# Fitting a Helical Minibinder to a Greasy Protein Surface

The target was a DUF2505 family protein from Nannocystis sp., and the binder was a helical minibinder. The site posed a mixed chemical problem. Much of it was greasy, built from alanine, proline, isoleucine, methionine and phenylalanine, and offered broad nonpolar surface to cover. Scattered among these were lysines and a glutamate, which could reward a well-placed charge or punish a poor one.

Structures and binding effects alike were computed, never measured; they are plausible, but they remain predictions.

Target sequence: MKKVHLVHEIHCSPEAFWKLYFDPEFTTALITQAVKVDDFKILKFAETEREIHRISTGRPRINAPAAIQKVIGDNFSYTDEVRFDKSTQILRWQIRLSTFTDKTRNEGVLRVEPIGPDRIRRIADAEVEARIFGMGGIMESGMEKQMQEGWGAGAEFTNRWIASHRPAHEPT

Starting binder: MEELEEENLLMTEEEIKEELERVRRRAERGEAGSLTVEQALEDLALGYILFSFFFNQFASPEQRRKNREAFRRLMRRR

Here is the predicted structure of the unmutated complex.
Amino acid sequence: MKKVHLVHEIHCSPEAFWKLYFDPEFTTALITQAVKVDDFKILKFAETEREIHRISTGRPRINAPAAIQKVIGDNFSYTDEVRFDKSTQILRWQIRLSTFTDKTRNEGVLRVEPIGPDRIRRIADAEVEARIFGMGGIMESGMEKQMQEGWGAGAEFTNRWIASHRPAHEPT
Amino acid sequence: MEELEEENLLMTEEEIKEELERVRRRAERGEAGSLTVEQALEDLALGYILFSFFFNQFASPEQRRKNREAFRRLMRRR
């Protein structure tokens, strides 16, 4: 198990960030344009006074040689379960794979802090585990580095989306 | 126009065969903690999922090449 601390600057207010996070148009754009996932679907979206609960799924494209593809299978997919607590403003996520379910863990908490006008610090504390090659520090360091870079690229996509925000490009 | 070699698979078919042969030889020698070929295939498949999906979604072509090299080094266990 590896703990990863992820901090990125997003150019919006805290309220705008959470509205964007749960906006299905933004989510679909992020997943389809940046993450190359097929068949993305929101399976559940439930909002109460206390929380937002969302479950989504998709089928990642994995380019692998035939021997590996047979092990992965034809119907490989993931679920991403998210619970956002409205009182604490903390989001908890859990990603589960359709196979290798017992061998992986990817979950954590996400929160934001204002650092100026239309500027927040997005803070994630993740716990990731993959039981391959044993638990050598090299593998865990490689996982953290890749998560830092991936979440950074996600933050860049998010900021580009915000910058192309809709200042009413359809005026009438 | 064709810098696509840097976006090759995480491991080629030949690299996979070499890795499975190493796994088989270690198991034949009775080394403590050795894997079966089936377990090694599962670990390789999981590695592909992690490096293709969990870590690599937004990676540039250069970063993908670095990730492939890092994965290959981990598989060889030097």
């Amino acid at each position: 198990m590896k703990k990863v601390h992820l901090v990125h600057e997003i150019h919006c207010s805290p309220e705008a960030f959470w509205k964007l996070y749960f906006d299905p148009e933004f989510t679909t754009a992020l997943i389809t344009q940046a993450v190359k996932v097929d068949d993305f679907k929101i399976l559940k979206f439930a909002e109460t006074e206390r929380e937002i609960h969302r479950i989504s799924t998709g089928r990642p494209r994995i380019n692998a040689p035939a021997a590996i593809q047979k092990v992965i299978g034809d119907n490989f997919s993931y679920t991403d379960e998210v619970r956002f607590d409205k009182s604490t403003q903390i989001l908890r996520w859990q990603i589960r794979l359709s196979t290798f379910t017992d061998k992986t863990r990817n979950e954590g908490v996400l929160r934001v802090e204002p650092i100026g006008p239309d500027r927040i610090r997005r803070i994630a504390d993740a716990e990731v585990e993959a039981r391959i090659f044993g638990m050598g520090g090299i593998m865990e360091s490689g996982m953290e580095k890749q998560m830092q870079e991936g979440w950074g690229a996600g933050a860049e996509f998010t900021n580009r989306w915000i910058a192309s925000h809709r200042p009413a490009h359809e005026p009438t | 126009m064709e810098e696509l070699e840097e976006e090759n698979l995480l491991m080629t078919e030949e690299e996979i065969k070499e890795e499975l042969e190493r796994v088989r030889r270690r198991a034949e020698r009775g080394e403590a903690g050795s894997l079966t070929v089936e377990q090694a295939l599962e670990d390789l498949a999981l590695g592909y999922i992690l490096f293709s999906f969990f870590f690599n979604q937004f990676a540039s072509p250069e970063q993908r090449r670095k990730n492939r090299e890092a994965f290959r080094r981990l598989m060889r266990r030097r």

The starting binder laid its second helix across the site. Binder F51, F54 and F55 met nonpolar target surface, while binder E42 and D43 formed salt bridges with target K103. Each step below mutated the incumbent, meaning the best design so far, and only a predicted improvement replaced it.

## Step 1: Y48F and Q57F

The Y48F, Q57F variant was predicted to bind about as strongly as the incumbent, so the starting design stayed. Both positions lie on the binder's second helix. Y48 had packed against target I62, A64, P65 and I68; F48 kept all of these but I62. Q57 had touched target V35, and F57 added G150. Phenylalanine keeps tyrosine's aromatic ring, which may be why so much of the packing at 48 survived.

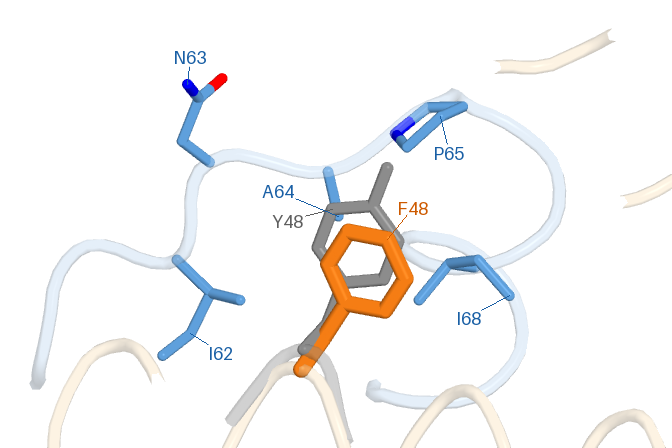
Close-up of Y48F, with the old side chain gray, the new one orange, and target residues I62, N63, A64, P65 and I68 blue. These views use one predicted model apiece and draw its polar contacts as dashes; the text counts only contacts that most of the models share.

## Step 2: L9K

The predicted consequence of L9K for complex formation was no real difference, and the incumbent was kept. L9 sits in the loop before the binder's first helix, where it rested on target N63, A64 and P65. K9 held the same neighbors. Lysine carries a charge, but its long hydrocarbon stem can still cover a nonpolar surface, which probably explains the tolerance.

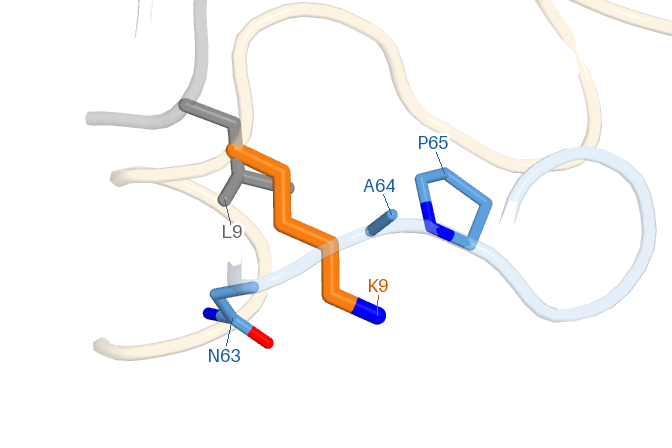
Close-up of L9K beside target residues N63, A64 and P65.

## Step 3: F58D

If F58D were tested, it would be expected to come out level with the incumbent, which therefore remained in place. F58 lies in the loop after the second helix and had packed against target L30, G150, A153 and G154. The smaller, charged D58 reached only A34 and A153. Elsewhere, binder D43 gained a contact with target M135. The contacts do not clearly show why losing an aromatic ring cost so little here.

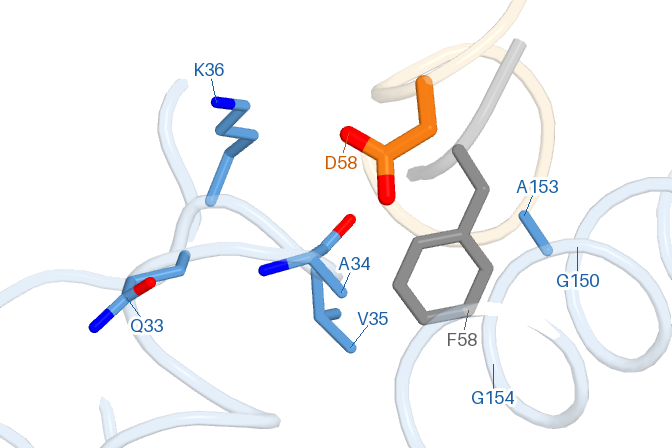
Close-up of F58D, with target residues including A34, K36, G150 and A153.

## Step 4: D43S and F58Y

Modelled in complex with the target, the D43S, F58Y variant was seemingly no different as a binder, and the incumbent carried on. On the second helix, D43 had formed a salt bridge with target K103 and packed on I132. The short, uncharged S43 lost the salt bridge and made only slight contact with I132 and F133. In the loop, Y58 kept the contacts of F58 and added target A34. One change may have offset the other, but the pair cannot show this.

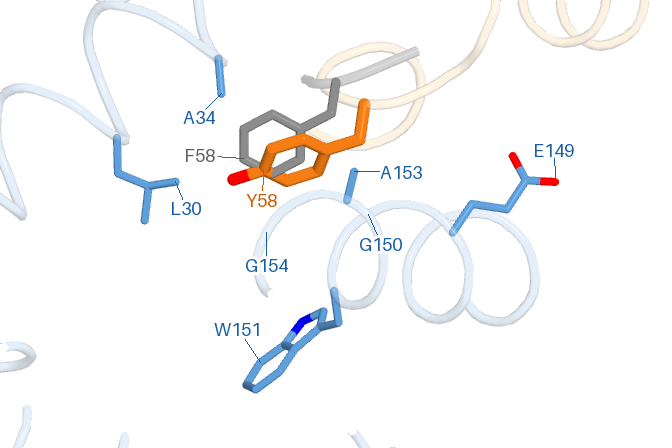
Close-up of F58Y, with target residues including L30, A34, G150, A153 and G154.

## Step 5: E13F and L74I

With E13F and L74I in place, predicted affinity for the target decreased relative to the incumbent, which was retained. E13, on the first helix, had packed on target P65 and hydrogen-bonded to the backbone of A66; F13 found no lasting partner. L74, on the third helix, had packed on target I138, and I74 lost that contact. The binder also shifted, and its L9 and I16 both came away from target P65. Losing anchors at both positions plausibly hurt, though the step cannot divide the blame.

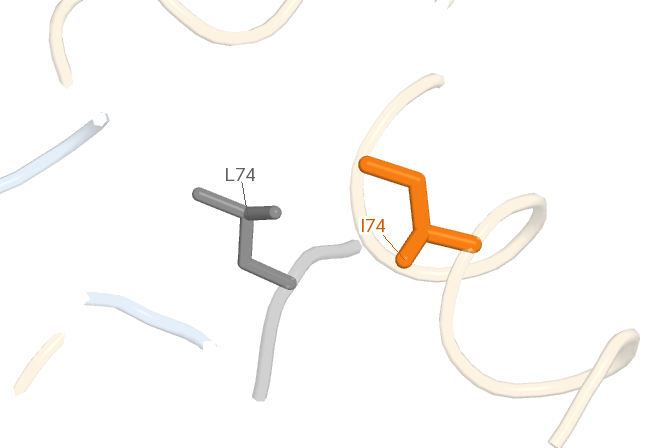
Close-up of L74I, with the old binder laid onto the new pose; no target residue is close enough to be drawn.

## Step 6: L41H and F55V

The L41H, F55V variant was predicted to bind more strongly, and it became the new incumbent. Both positions are on the second helix. L41 had only grazed target I68 and V71, and H41 still brushed V71. F55 had packed on target M143, Q146 and M147, whereas the smaller V55 lightly touched I138 and G142. The binder settled into a shifted pose in which E13 gained packing on target A66 and a hydrogen bond to the backbone of A67. Removing the bulk of F55 may have permitted the shift, but L41H changed at the same time.

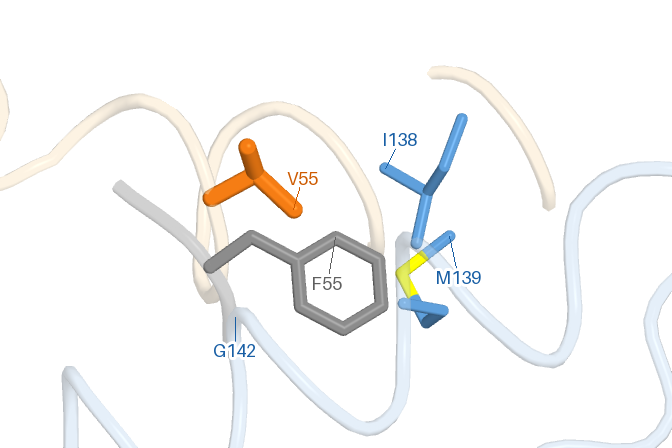
Close-up of F55V, with the old binder laid onto the new pose and target residues I138, M139 and G142 shown.

## Step 7: L46A and F51E

For complex formation, the predicted consequence of L46A with F51E was a large loss, so the incumbent from step 6 stood. L46, on the second helix, had packed on target F100, K103 and I132; the shorter A46 no longer reached K103. F51, on the same helix, had packed on target I138 and M139, but E51 only skimmed M139. A likely reason is that both mutations removed nonpolar surface from a greasy region, one of them also adding a charge.

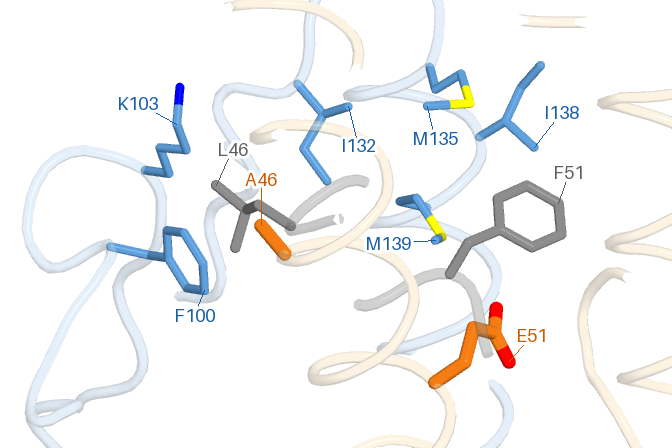
Close-up of L46A and F51E, with target residues including F100, K103, I132, I138 and M139.

## Step 8: F54L

Were F54L tested, it should come out level with the incumbent, which was left unchanged. In the shifted pose, F54 on the second helix packed on target M143 and Q146, and L54 did the same. Leucine is smaller than phenylalanine and lacks its ring, but it is still nonpolar, which seems to have been enough here.

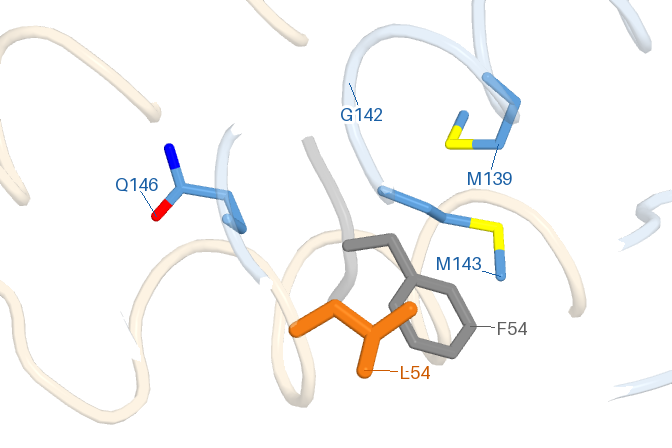
Close-up of F54L beside target residues M139, G142, M143 and Q146.

## Step 9: T12E

The T12E variant, modelled in complex with the target, seemed neither stronger nor weaker, and the incumbent stayed. T12 sits in the loop leading into the first helix and only grazed target P65, as did E12. With so little contact at stake, even a new negative charge probably had little to disturb.

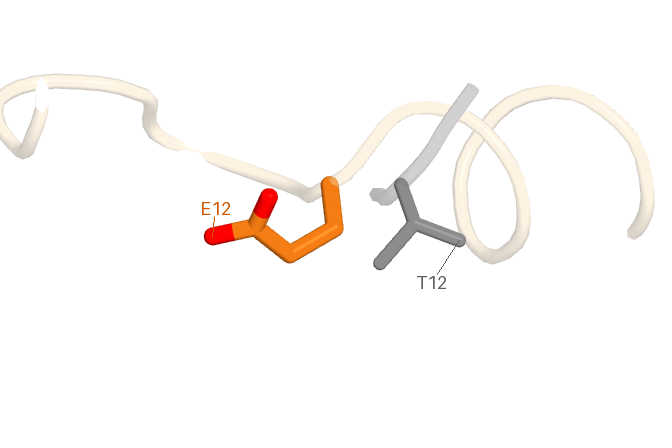
Close-up of T12E; no target residue is close enough to be drawn.

## Step 10: V55M and F71W

Following V55M and F71W, predicted affinity for the target increased over the incumbent, and this variant took its place. On the second helix, V55 had lightly touched target I138 and G142; the longer M55 packed firmly on G142. On the third helix, W71 kept F71's contact with target M135. Binder D43 also gained packing on target I132 and a hydrogen bond to the backbone of F133. Methionine's extra nonpolar length may have helped, but the share owed to F71W is unknown.

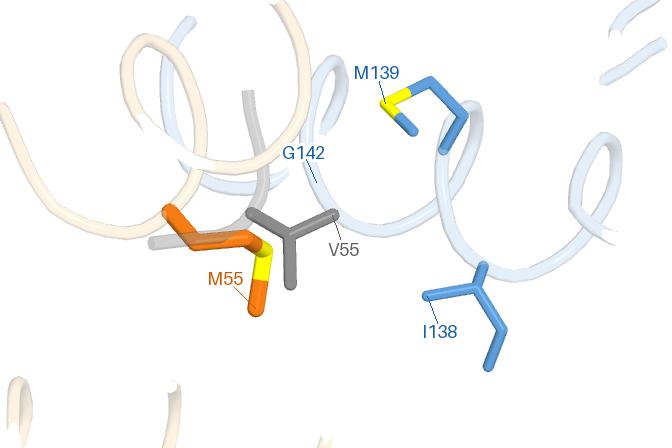
Close-up of V55M beside target residues I138, M139 and G142.

## Step 11: I16Y and M55Q

The I16Y, M55Q variant was predicted to bind far less strongly, and the incumbent from step 10 was kept. On the first helix, I16 had packed on target P65 and I68; Y16 gave up P65 for A67. On the second helix, Q55 only brushed target G142, where M55 had packed. Swapping nonpolar methionine for polar glutamine may have contributed, but the two mutations were not separated.

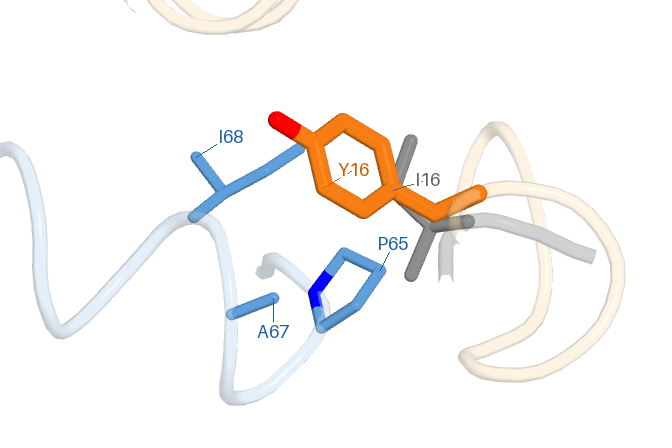
Close-up of I16Y beside target residues P65, A67 and I68.

## Step 12: Y48I and L74W

For Y48I with L74W, the predicted consequence for complex formation was again a large loss, and the incumbent remained. On the second helix, Y48 had covered target A64, P65 and I68, while I48 kept only I68. On the third helix, L74 had packed on target I138; the much larger W74 turned to G134 and M135 instead. Isoleucine has no aromatic ring to spread over the surface, a plausible part of the cost.

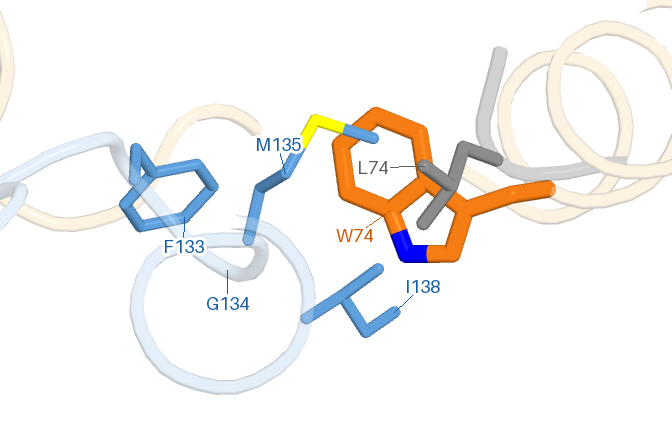
Close-up of L74W beside target residues F133, G134, M135 and I138.

## Step 13: F51S and R78K

If the F51S, R78K variant were tested, it would be expected to fall far behind the incumbent, which held its place. On the second helix, S51 merely touched target M139, where F51 had packed on both I138 and M139. In the binder's C-terminal tail, R78 had packed on target M135 and hydrogen-bonded to the backbone of F133; K78 lost that bond and only grazed G134 and M135. Small, polar serine is a poor substitute for phenylalanine on a greasy patch, which probably accounts for some of the damage.

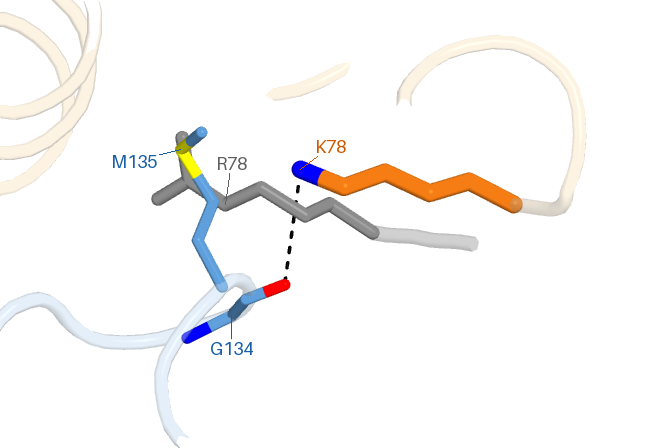
Close-up of R78K, with the old binder laid onto the new pose and target residues G134 and M135 shown.

## Step 14: R78Y

The R78Y variant, modelled in complex with the target, was seemingly a stronger binder and became the incumbent. Y78 kept the hydrogen bond to the backbone of target F133 that R78 had made. It also kept the packing on M135 and extended it to F133 and G134. As this mutation was made alone, the predicted gain belongs to it, and the added aromatic surface is the likeliest reason.

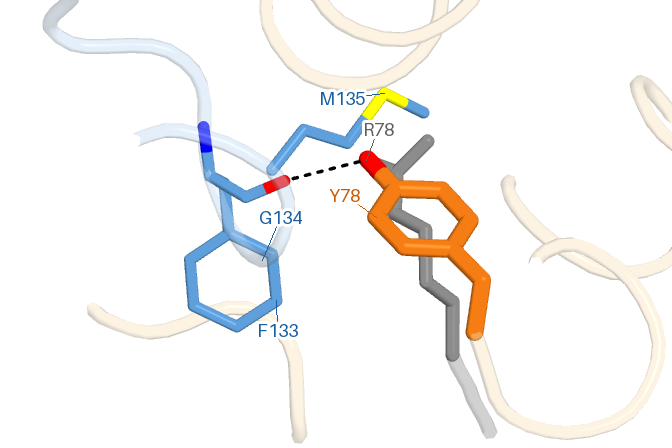
Close-up of R78Y beside target residues F133, G134 and M135.

## Step 15: I16M and F58K

Predicted affinity decreased with I16M and F58K, so the incumbent from step 14 was not replaced. On the first helix, M16 still packed on target P65 and I68. In the loop, F58 had packed on target A34, E149 and G150; K58 exchanged this for hydrogen bonds to the backbone of target Q33 and A34. Elsewhere, binder A45 lost target I72 and L46 lost F76. The contacts do not settle which mutation was responsible.

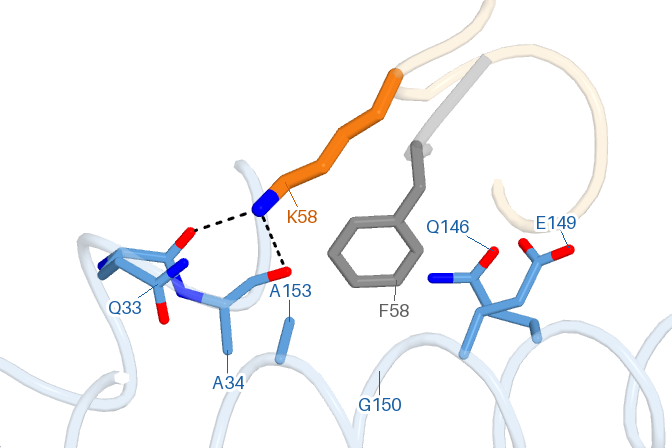
Close-up of F58K, with target residues including Q33, A34, E149 and G150.

## The best design

The best design overall was the one from step 14, carrying L41H, F55M, F71W and R78Y relative to the start. It was predicted to bind far better than the starting binder.

Final binder: MEELEEENLLMTEEEIKEELERVRRRAERGEAGSLTVEQAHEDLALGYILFSFFMNQFASPEQRRKNREAWRRLMRRY

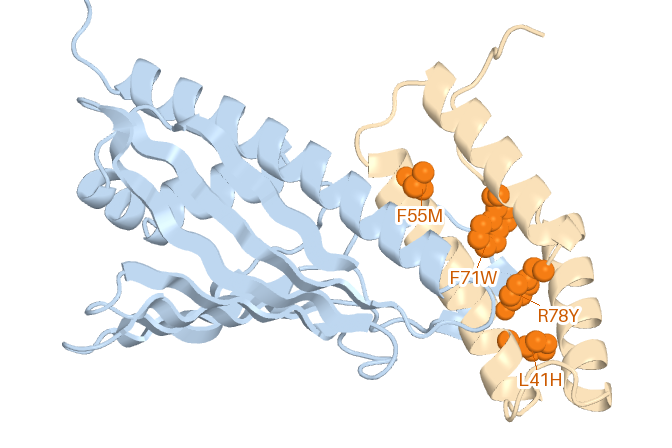
The whole final complex, with the target pale blue, the binder pale orange, and the side chains that differ from the start as orange spheres.

## What this target wants from a binder

The predictions favor a nonpolar core on the second helix. Binder L46 and F51 face target F100, I132, I138 and M139, and both variants that replaced F51 with a polar or charged residue fared far worse, though always alongside another mutation. At 54, either phenylalanine or leucine should serve. At 55, valine and then methionine appeared in improved designs and glutamine in a much poorer one, which suggests a flexible or modest nonpolar side chain, again with partner mutations in play.

At 48, an aromatic residue looks the safer choice over target A64 and P65. At 74, leucine is best left alone: both isoleucine and tryptophan appeared in weaker variants. The clearest single lesson is at 78, where tyrosine pairs a hydrogen bond to the backbone of target F133 with broad packing.

The edges are more forgiving. Positions 9 and 12 accepted a charge, and 58 accepted aspartate, though lysine there came with a loss. Binder D43 can pair with target K103, yet serine was tolerated alongside F58Y, so that salt bridge looks useful rather than proven essential. Above all, the predictions advise against placing polar or charged side chains where the second helix meets the target's greasy surface.